The binder covered a surface of a DUF2911 domain-containing protein from Cytophagales that ran from a largely hydrophobic helix near the N terminus into a group of loops rich in charged and aromatic side chains.

Target sequence: MNQLTTVFLIFLFSSTLNVFAQEAVTPRLSPLEVKTVKNEDSYVKVTYSRPHKRDRIIFGDLVPYGKVWRLGANEATEITITEDIKMAGRDLEAGTYSLFAIPQEDKWTIIVNKELGLWGAYNYNKENDLMRFDVPTSETKETWEAFTIDFEQRQDKTYMTMSWDKTKVSIPIDFQISE

Starting binder, a 70-residue minibinder: DKVAELKKLDFKSKEYQKLAIEIMKETVDEYKKRGIKPTRKLFQAFEDIMERSGIKEDEEIEKIFKKMLQ

Computed backbone of the complex, before any changes:
Amino acid sequence: MNQLTTVFLIFLFSSTLNVFAQEAVTPRLSPLEVKTVKNEDSYVKVTYSRPHKRDRIIFGDLVPYGKVWRLGANEATEITITEDIKMAGRDLEAGTYSLFAIPQEDKWTIIVNKELGLWGAYNYNKENDLMRFDVPTSETKETWEAFTIDFEQRQDKTYMTMSWDKTKVSIPIDFQISE
Amino acid sequence: DKVAELKKLDFKSKEYQKLAIEIMKETVDEYKKRGIKPTRKLFQAFEDIMERSGIKEDEEIEKIFKKMLQ
């Protein structure tokens, strides 16, 4: 590589780093969030990044229907469970897993996958799926500006909820009953 | 240069989006050429630019990120 090419590449590289370095020193636009629920000794933790709507059309546009989605922004969403649970009626052993979804207008297919540390869904591999199940969507009255995962107690049942824009899904969580 | 041009554009404009994607591609190509492994901060910076400006994760973006992850 000659001197002129080296100088050009250094200039381009430096200018690019300045733009992205400035972005890196500010708070993340999609903040990291941790949500937890505990039932006796059973502990469930979800870690995800919370994207904001920002005048965008979300489902069917930013998040296409029929395509695997990381359930958030940045890193793929991960869930840790300390004791075996049932998720949507299916046995899920204690451990840490990635969560993905395939949104459709009236349902989401929720994917529990054993590969961790993924950025987005770019390297998602369906061969690592442990389970898939469908949950119906509902329409919320208000717009959820930020994608939100939470835990709701409804009567004697726990639900892991996921809301963004005007779409919400609820995933039943059954804790193991201890003596 | 292209970064100086980018700073002059409205970050919501199509012109900004097009130029930003071009810069992302050139950055990744340069990292690959030099054998520099992208850090988590670079991934974060790209994602923040995309969220702020409304850039969608289409096939072109997927190629950029897959190349970064190689």

The binder's first three helices lay against the target helix, around Val19 and Phe20. Its third helix also reached the target's loops, and its fourth met target Trp119 and Tyr122. All structures and binding effects described here were predicted by computation, and none was measured. Each trial made substitutions in the running best, beginning with the starting binder.

## Trial 1: F43M and D48N

Together, F43M and D48N were predicted to strengthen binding, and both were carried forward. In the binder's third helix, Met43 packed on target Trp119 as the phenylalanine had. Binder Asp48 had sat near the like charge of target Glu23. Neutral Asn48 packed against that glutamate and hydrogen-bonded to the target backbone at Pro27 as well as Leu29. Relief of repulsion was a plausible explanation, although Met43 may have contributed.

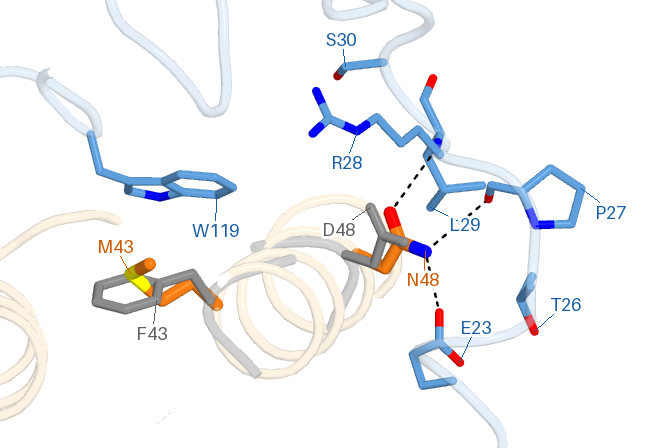
D48N and F43M near target Glu23, Pro27, Leu29 and Trp119, with old side chains in gray, new ones in orange and target residues in blue. Throughout, dashed lines are the polar contacts of just the one model drawn; the description keeps to bonds found in a majority of the models.

## Trial 2: I23L

With I23L, the modelled interface improved, and this design became the running best. In the binder's second helix, isoleucine had packed on target Phe20, whereas leucine reached both Val19 and Phe20. Leucine branches one carbon farther from the backbone, which probably fitted it better to this hydrophobic pair.

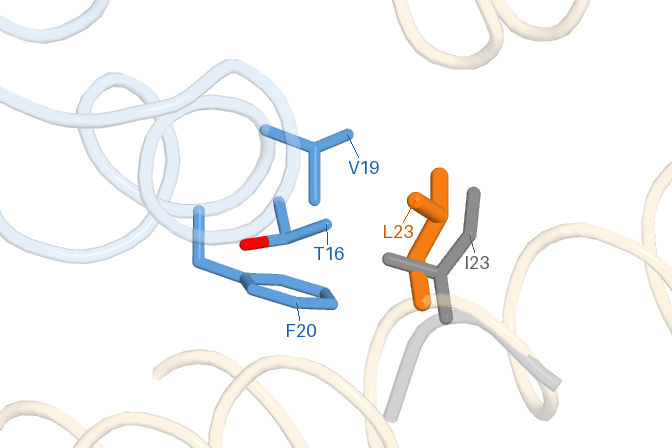
I23L beside target Thr16, Val19 and Phe20.

## Trial 3: E26S

E26S was predicted to be neutral and was not kept. Binder Glu26, in the second helix, had rested on target Thr16, while the shorter serine found no lasting partner. That contact apparently contributed little.

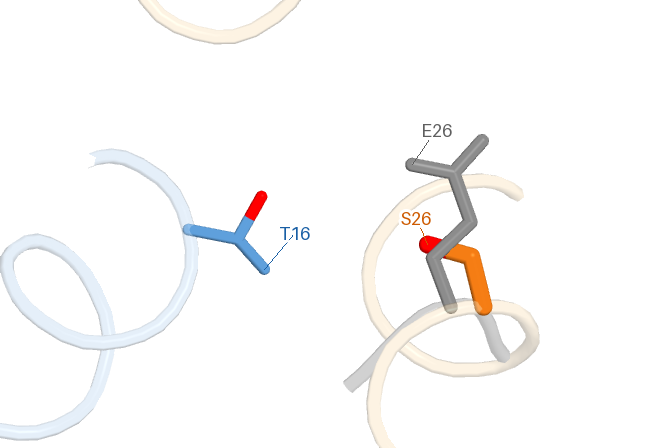
E26S beside target Thr16.

## Trial 4: E47D and L69Q

The design with E47D and L69Q was about as likely to bind, by the model, as the running best, which stayed in place. In the binder's third helix, Asp47 lacked the glutamate's salt bridge to target Arg70 but hydrogen-bonded to target Asn74 and Trp119. In the fourth helix, binder Gln69 traded leucine's packing on target Trp119 and Tyr122 for a hydrogen bond to Asn123. Either both exchanges were roughly even, or their effects cancelled.

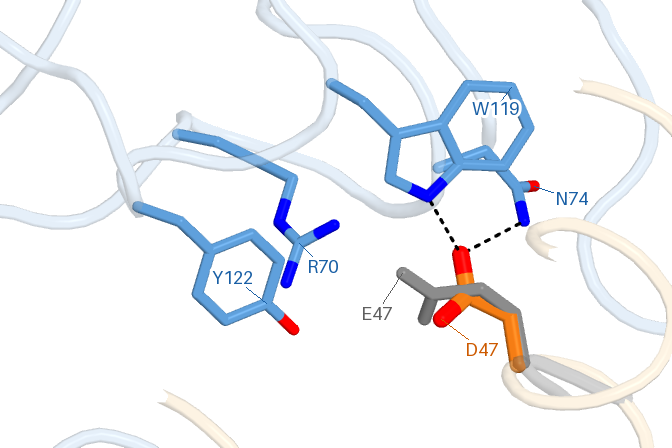
E47D among target Arg70, Asn74, Trp119 and Tyr122.

## Trial 5: E26R and E47L

Combining E26R with E47L was predicted to weaken binding greatly, and the pair was dropped. Binder Arg26 left target Thr16 and only grazed Leu12. Binder Leu47 still packed on target Asn74 and Trp119, but a hydrocarbon could keep neither the salt bridge to Arg70 nor the hydrogen bond to Trp119. Leaving those polar groups unpartnered may have been costly, though the arginine could have shared responsibility.

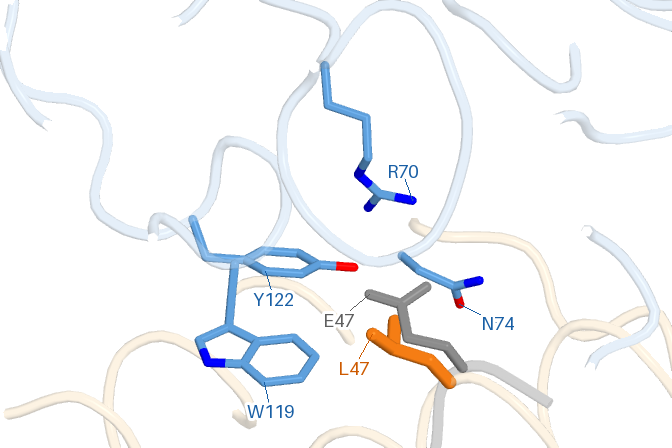
E47L among target Arg70, Asn74, Trp119 and Tyr122.

## Trial 6: E47D and N48E

Under E47D and N48E, the modelled interface deteriorated, so neither was kept. The binder shifted on the target. Its Asp47 retained the bonds to target Arg70 and Trp119 and added one to Asn74. Binder Glu48, however, lost asparagine's hydrogen bonds to target Glu23 and the Pro27 backbone, and put a negative charge beside Glu23 again. Since E47D had appeared tolerable in trial 4, N48E was the likelier cause.

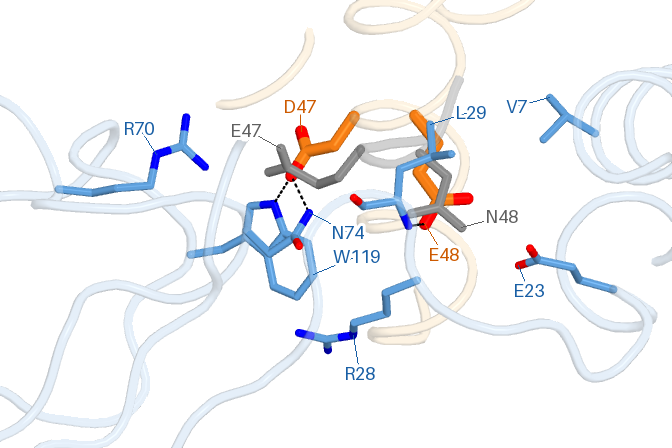
N48E and E47D near target Glu23, Leu29, Arg70, Asn74 and Trp119.

## Trial 7: T27R, E47Q and I61T

T27R, E47Q and I61T were jointly predicted to be deleterious and were set aside. In the second helix, binder Arg27 stayed on target Phe20 but hydrogen-bonded to Asn18 in place of the Thr16 backbone. Uncharged binder Gln47 merely brushed target Arg70, Asn74 and Trp119, and in the fourth helix Thr61 lost isoleucine's faint contact with target Tyr122. The loosening at position 47 offered the clearest explanation, but it was not isolated.

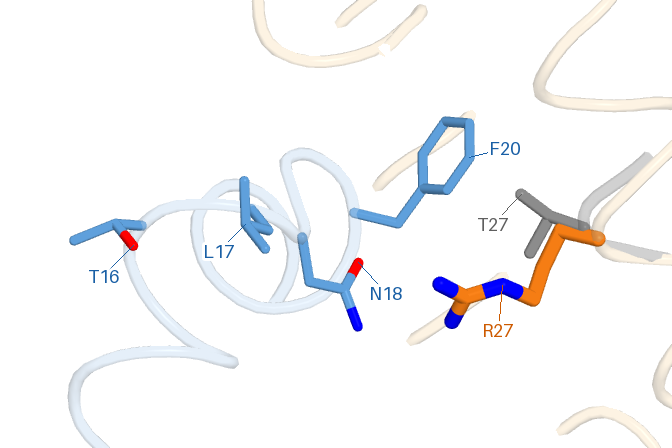
T27R beside target Thr16, Leu17, Asn18 and Phe20.

## Trial 8: E47Y

E47Y made the design less likely to bind, by the model, and was discarded. The tyrosine packed on target Arg70, Ala73 and Asn74, but the glutamate's salt bridge and its contacts with target Trp119 were gone. This single substitution suggested that added bulk could not replace a carboxylate, which can both pair with arginine and accept a hydrogen bond from tryptophan.

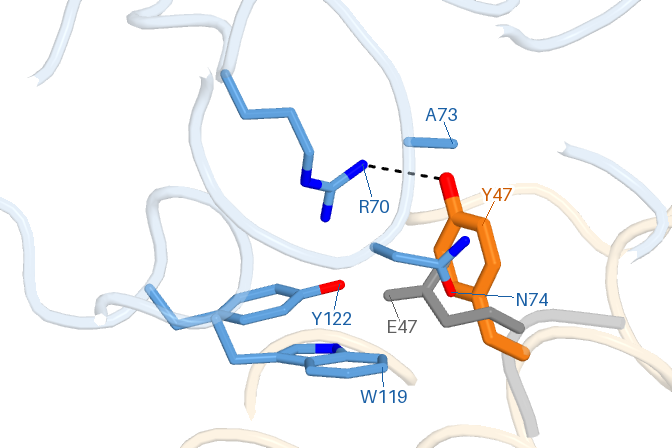
E47Y among target Arg70, Ala73, Asn74 and Trp119.

## Trial 9: L6Y, Y31A and E47D

The combination of L6Y, Y31A and E47D was predicted to be beneficial, and all three entered the running best. In the binder's first helix, the larger Tyr6 packed on target Val19, which leucine had scarcely reached. In the second, Ala31 gave up tyrosine's contact with target Leu17. Binder Asp47 hydrogen-bonded to target Asn74 and Trp119 without bridging to Arg70, and binder Gln44 settled against Trp119. No one substitution could be credited, but the salt bridge from position 47 appeared dispensable.

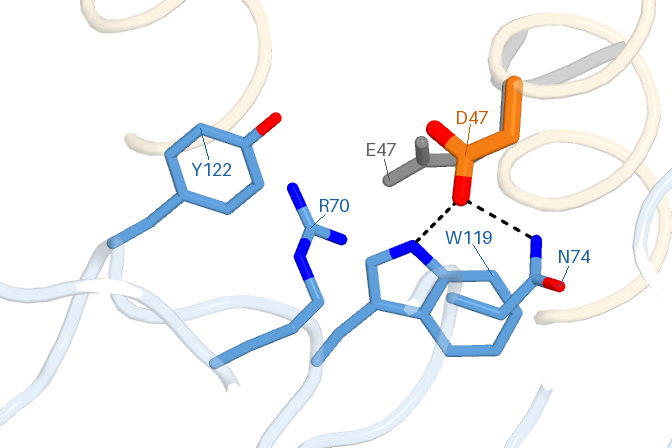
E47D among target Arg70, Asn74, Trp119 and Tyr122.

## Trial 10: V3Y and F65I

With V3Y and F65I, the modelled interface deteriorated sharply, and the running best stood. Tyr3, in the binder's first helix, packed on target Val19 as valine had. In the fourth helix, binder Phe65 had spanned target Trp119 and Tyr122, whereas isoleucine reached only Tyr122. Binder Gln44 also lost its packing on Trp119. A broad ring may have been needed to cover both aromatics, although V3Y could not be excluded.

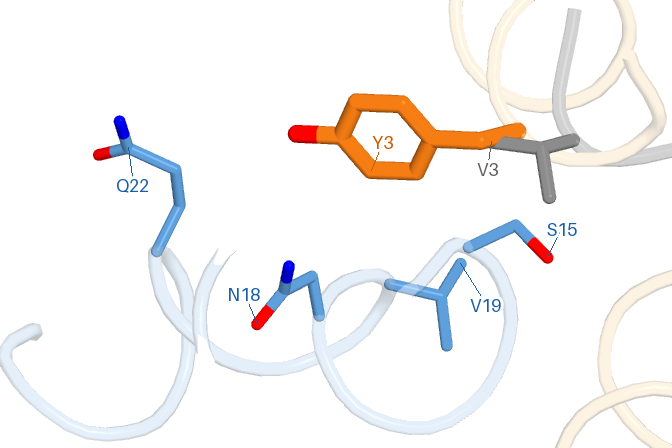
V3Y beside target Ser15, Asn18, Val19 and Gln22.

## Trial 11: L23I

The reversion L23I was predicted to weaken binding, so leucine stayed. Isoleucine again touched target Phe20 without reaching Val19. Mirroring trial 2 in a changed background, this supported the inference that side-chain shape mattered here, since the two residues are isomers.

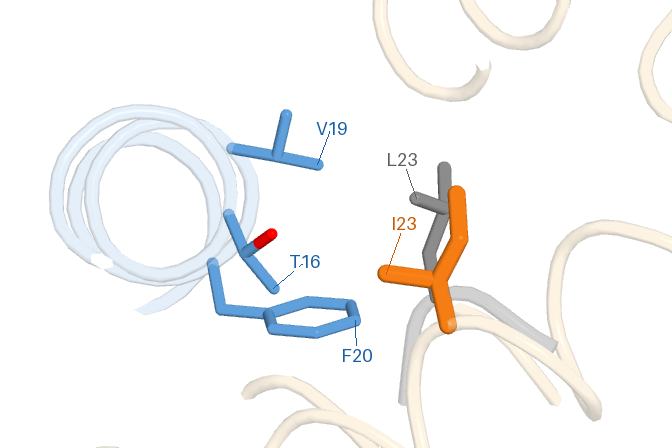
L23I beside target Thr16, Val19 and Phe20.

## Trial 12: V3I, R40K and N48D

A design carrying V3I, R40K and N48D was less likely to bind, by the model, and was not retained. Binder Ile3 packed on target Ser15 instead of Val19. In the third helix, Lys40 stayed on target Trp119 but lost arginine's salt bridge to Glu75 and hydrogen bond to the Gly117 backbone. Binder Asp48 kept only the contacts with target Leu29. Unlike an amide, a carboxylate cannot donate hydrogen bonds, so the result fitted trials 1 and 6, though the losses at position 40 could also explain it.

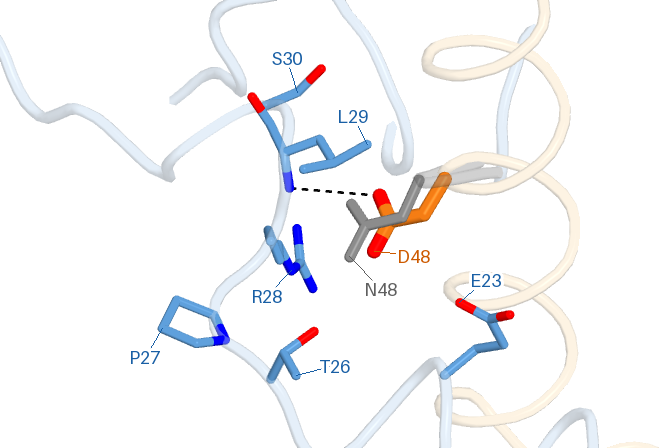
N48D near target Glu23, Pro27, Arg28 and Leu29.

## Trial 13: Y6W and E51P

Y6W with E51P was predicted to be strongly deleterious, and both were rejected. The model could not place this binder reliably, so its new contacts were unknown. Binder Tyr6 had packed on target Val19. Binder Glu51, in the third helix, had packed on target Leu29, hydrogen-bonded to Ser30 and the His52 backbone, and formed a salt bridge with Arg54. Proline could not supply those polar bonds and tends to disrupt helices, making it the more obvious suspect.

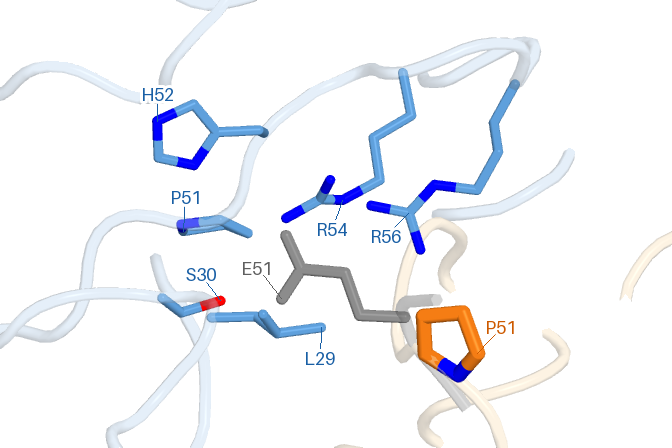
E51P near target Leu29, Ser30, His52 and Arg54, with the variant laid onto the earlier design's pose.

## Trial 14: E26R and E51V

E26R and E51V left the design far less likely to bind, by the model, and were not adopted. Binder Arg26 exchanged a slight contact with target Thr16 for one with Leu12. Binder Val51 preserved the packing on target Leu29 and Arg54 but none of the glutamate's polar bonds, suggesting that packing alone was insufficient. However, E26R had also been present in the large predicted loss of trial 5, so its share remained unresolved.

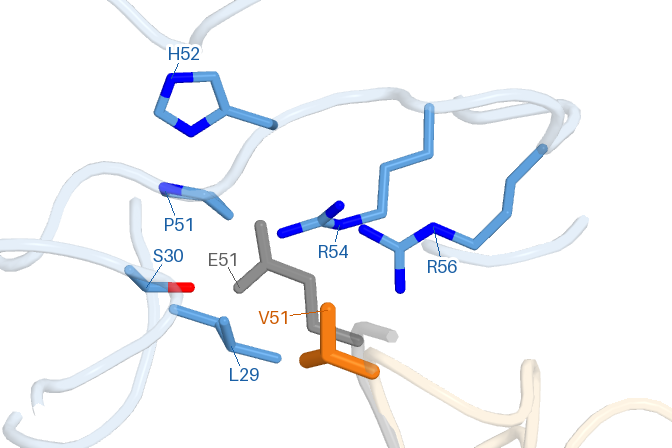
E51V near target Leu29, Ser30, His52 and Arg54.

## Trial 15: L23Q

After L23Q, the modelled interface deteriorated, and leucine was retained. Glutamine touched both target Val19 and Phe20, just as leucine had, so its contacts alone did not explain the result. A polar amide probably made a poorer neighbor for these hydrophobic side chains.

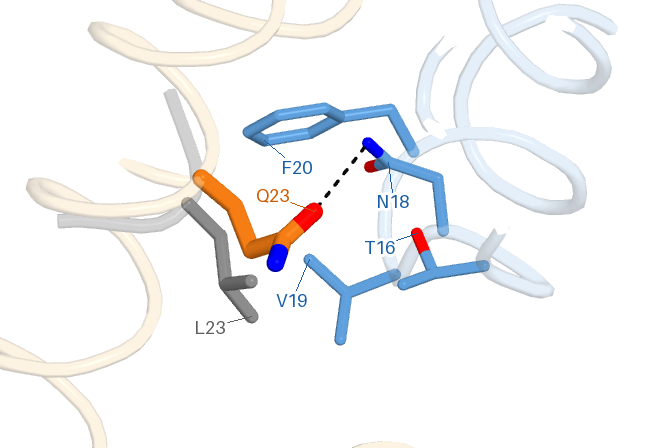
L23Q beside target Thr16, Asn18, Val19 and Phe20.

## Trial 16: E51N, R52K and E57A

Made together, E51N, R52K and E57A were predicted to weaken binding substantially, and none was kept. Binder Asn51 hydrogen-bonded to target Arg54 but lost the salt bridge and the bonds to Ser30 and His52. Next to it, binder Lys52 kept the salt bridge to target Glu23 without arginine's packing on Leu29. In the following loop, binder Ala57 gave up a salt bridge to target Arg70 and a hydrogen bond to Tyr122. Removing two acids that faced arginines probably mattered, but the effects could not be separated.

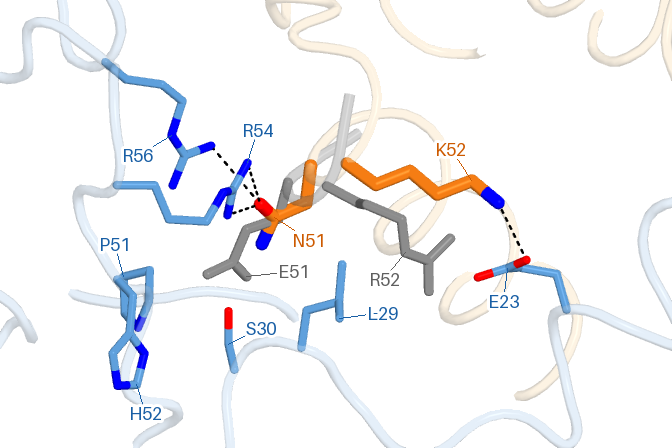
E51N and R52K near target Glu23, Leu29, Ser30, His52 and Arg54.

## Trial 17: M43R and F65Y

The pair M43R and F65Y was predicted to be highly deleterious, leaving the running best unchanged. Binder Arg43 still packed on target Trp119, but brought a charge to a previously nonpolar contact. Binder Tyr65 touched target Tyr122 and missed Trp119, as isoleucine had in trial 10. Binder Glu57 also lost its salt bridge to target Arg70. The added charge, the added hydroxyl or both may have disturbed this aromatic patch.

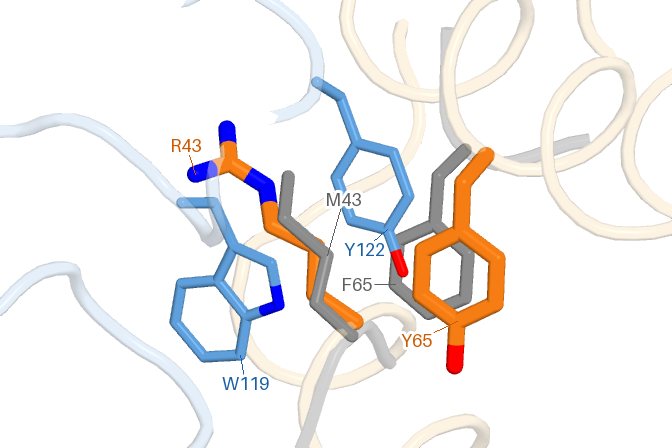
F65Y and M43R beside target Trp119 and Tyr122.

## Trial 18: K12H, Q44I and F46V

With K12H, Q44I and F46V, the design was less likely to bind, by the model, and was set aside. In a binder loop, His12 lost lysine's salt bridge to target Asp55. In the third helix, Ile44 still packed on target Arg28 and Trp119 but could not make glutamine's hydrogen bonds to Arg28 and the Thr26 backbone. The smaller binder Val46 fell short of target Phe20. Any of these losses could have contributed.

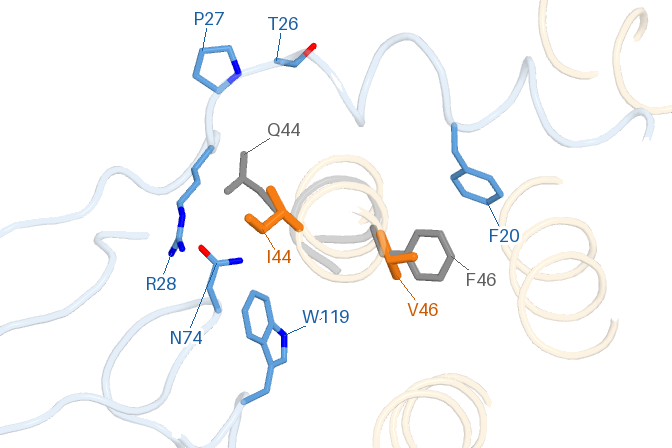
Q44I and F46V near target Phe20, Thr26, Arg28 and Trp119.

## What the target wanted from a binder

The overall best design came from trial 9 and carried L6Y, I23L, Y31A, F43M, E47D and D48N. It was predicted to be far more likely to bind than the starting design, and its interface was modelled with confidence.

Final binder: DKVAEYKKLDFKSKEYQKLAIELMKETVDEAKKRGIKPTRKLMQAFDNIMERSGIKEDEEIEKIFKKMLQ

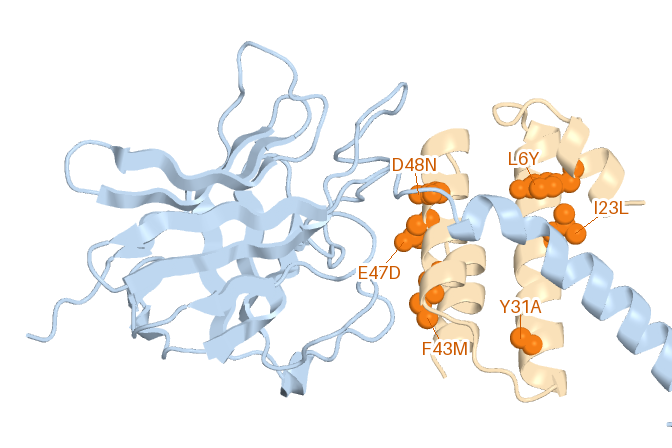
The whole final complex, with the target in pale blue, the binder in pale orange and side chains that differ from the start as orange spheres.

The predictions favored hydrophobic cover on two patches. Target Val19 and Phe20 were best met by binder Leu23, which outperformed isoleucine and glutamine in single substitutions, with binder Tyr6 and Phe46 alongside. Target Trp119 and Tyr122 were spanned by binder Phe65, while binder Met43 added packing on the tryptophan.

Between these patches, the predictions favored matched polar groups on the binder: a carboxylate at 47 facing target Asn74 and Trp119, a neutral amide at 48 beside Glu23, and glutamate at 51 against Ser30, His52 and Arg54. Binder Arg40, Gln44 and Glu57 extended this network to target Glu75, Arg28 and Arg70, respectively. Apart from positions 23 and 47, these preferences rested on combined substitutions and were less certain.

The predictions argued against an acid at binder position 48, an uncharged residue at 47 or 51, a polar or beta-branched side chain at 23, and replacements for Phe65 that lost touch with target Trp119. Arginine at binder position 26 also warranted caution, since both designs containing it were predicted to bind far more weakly.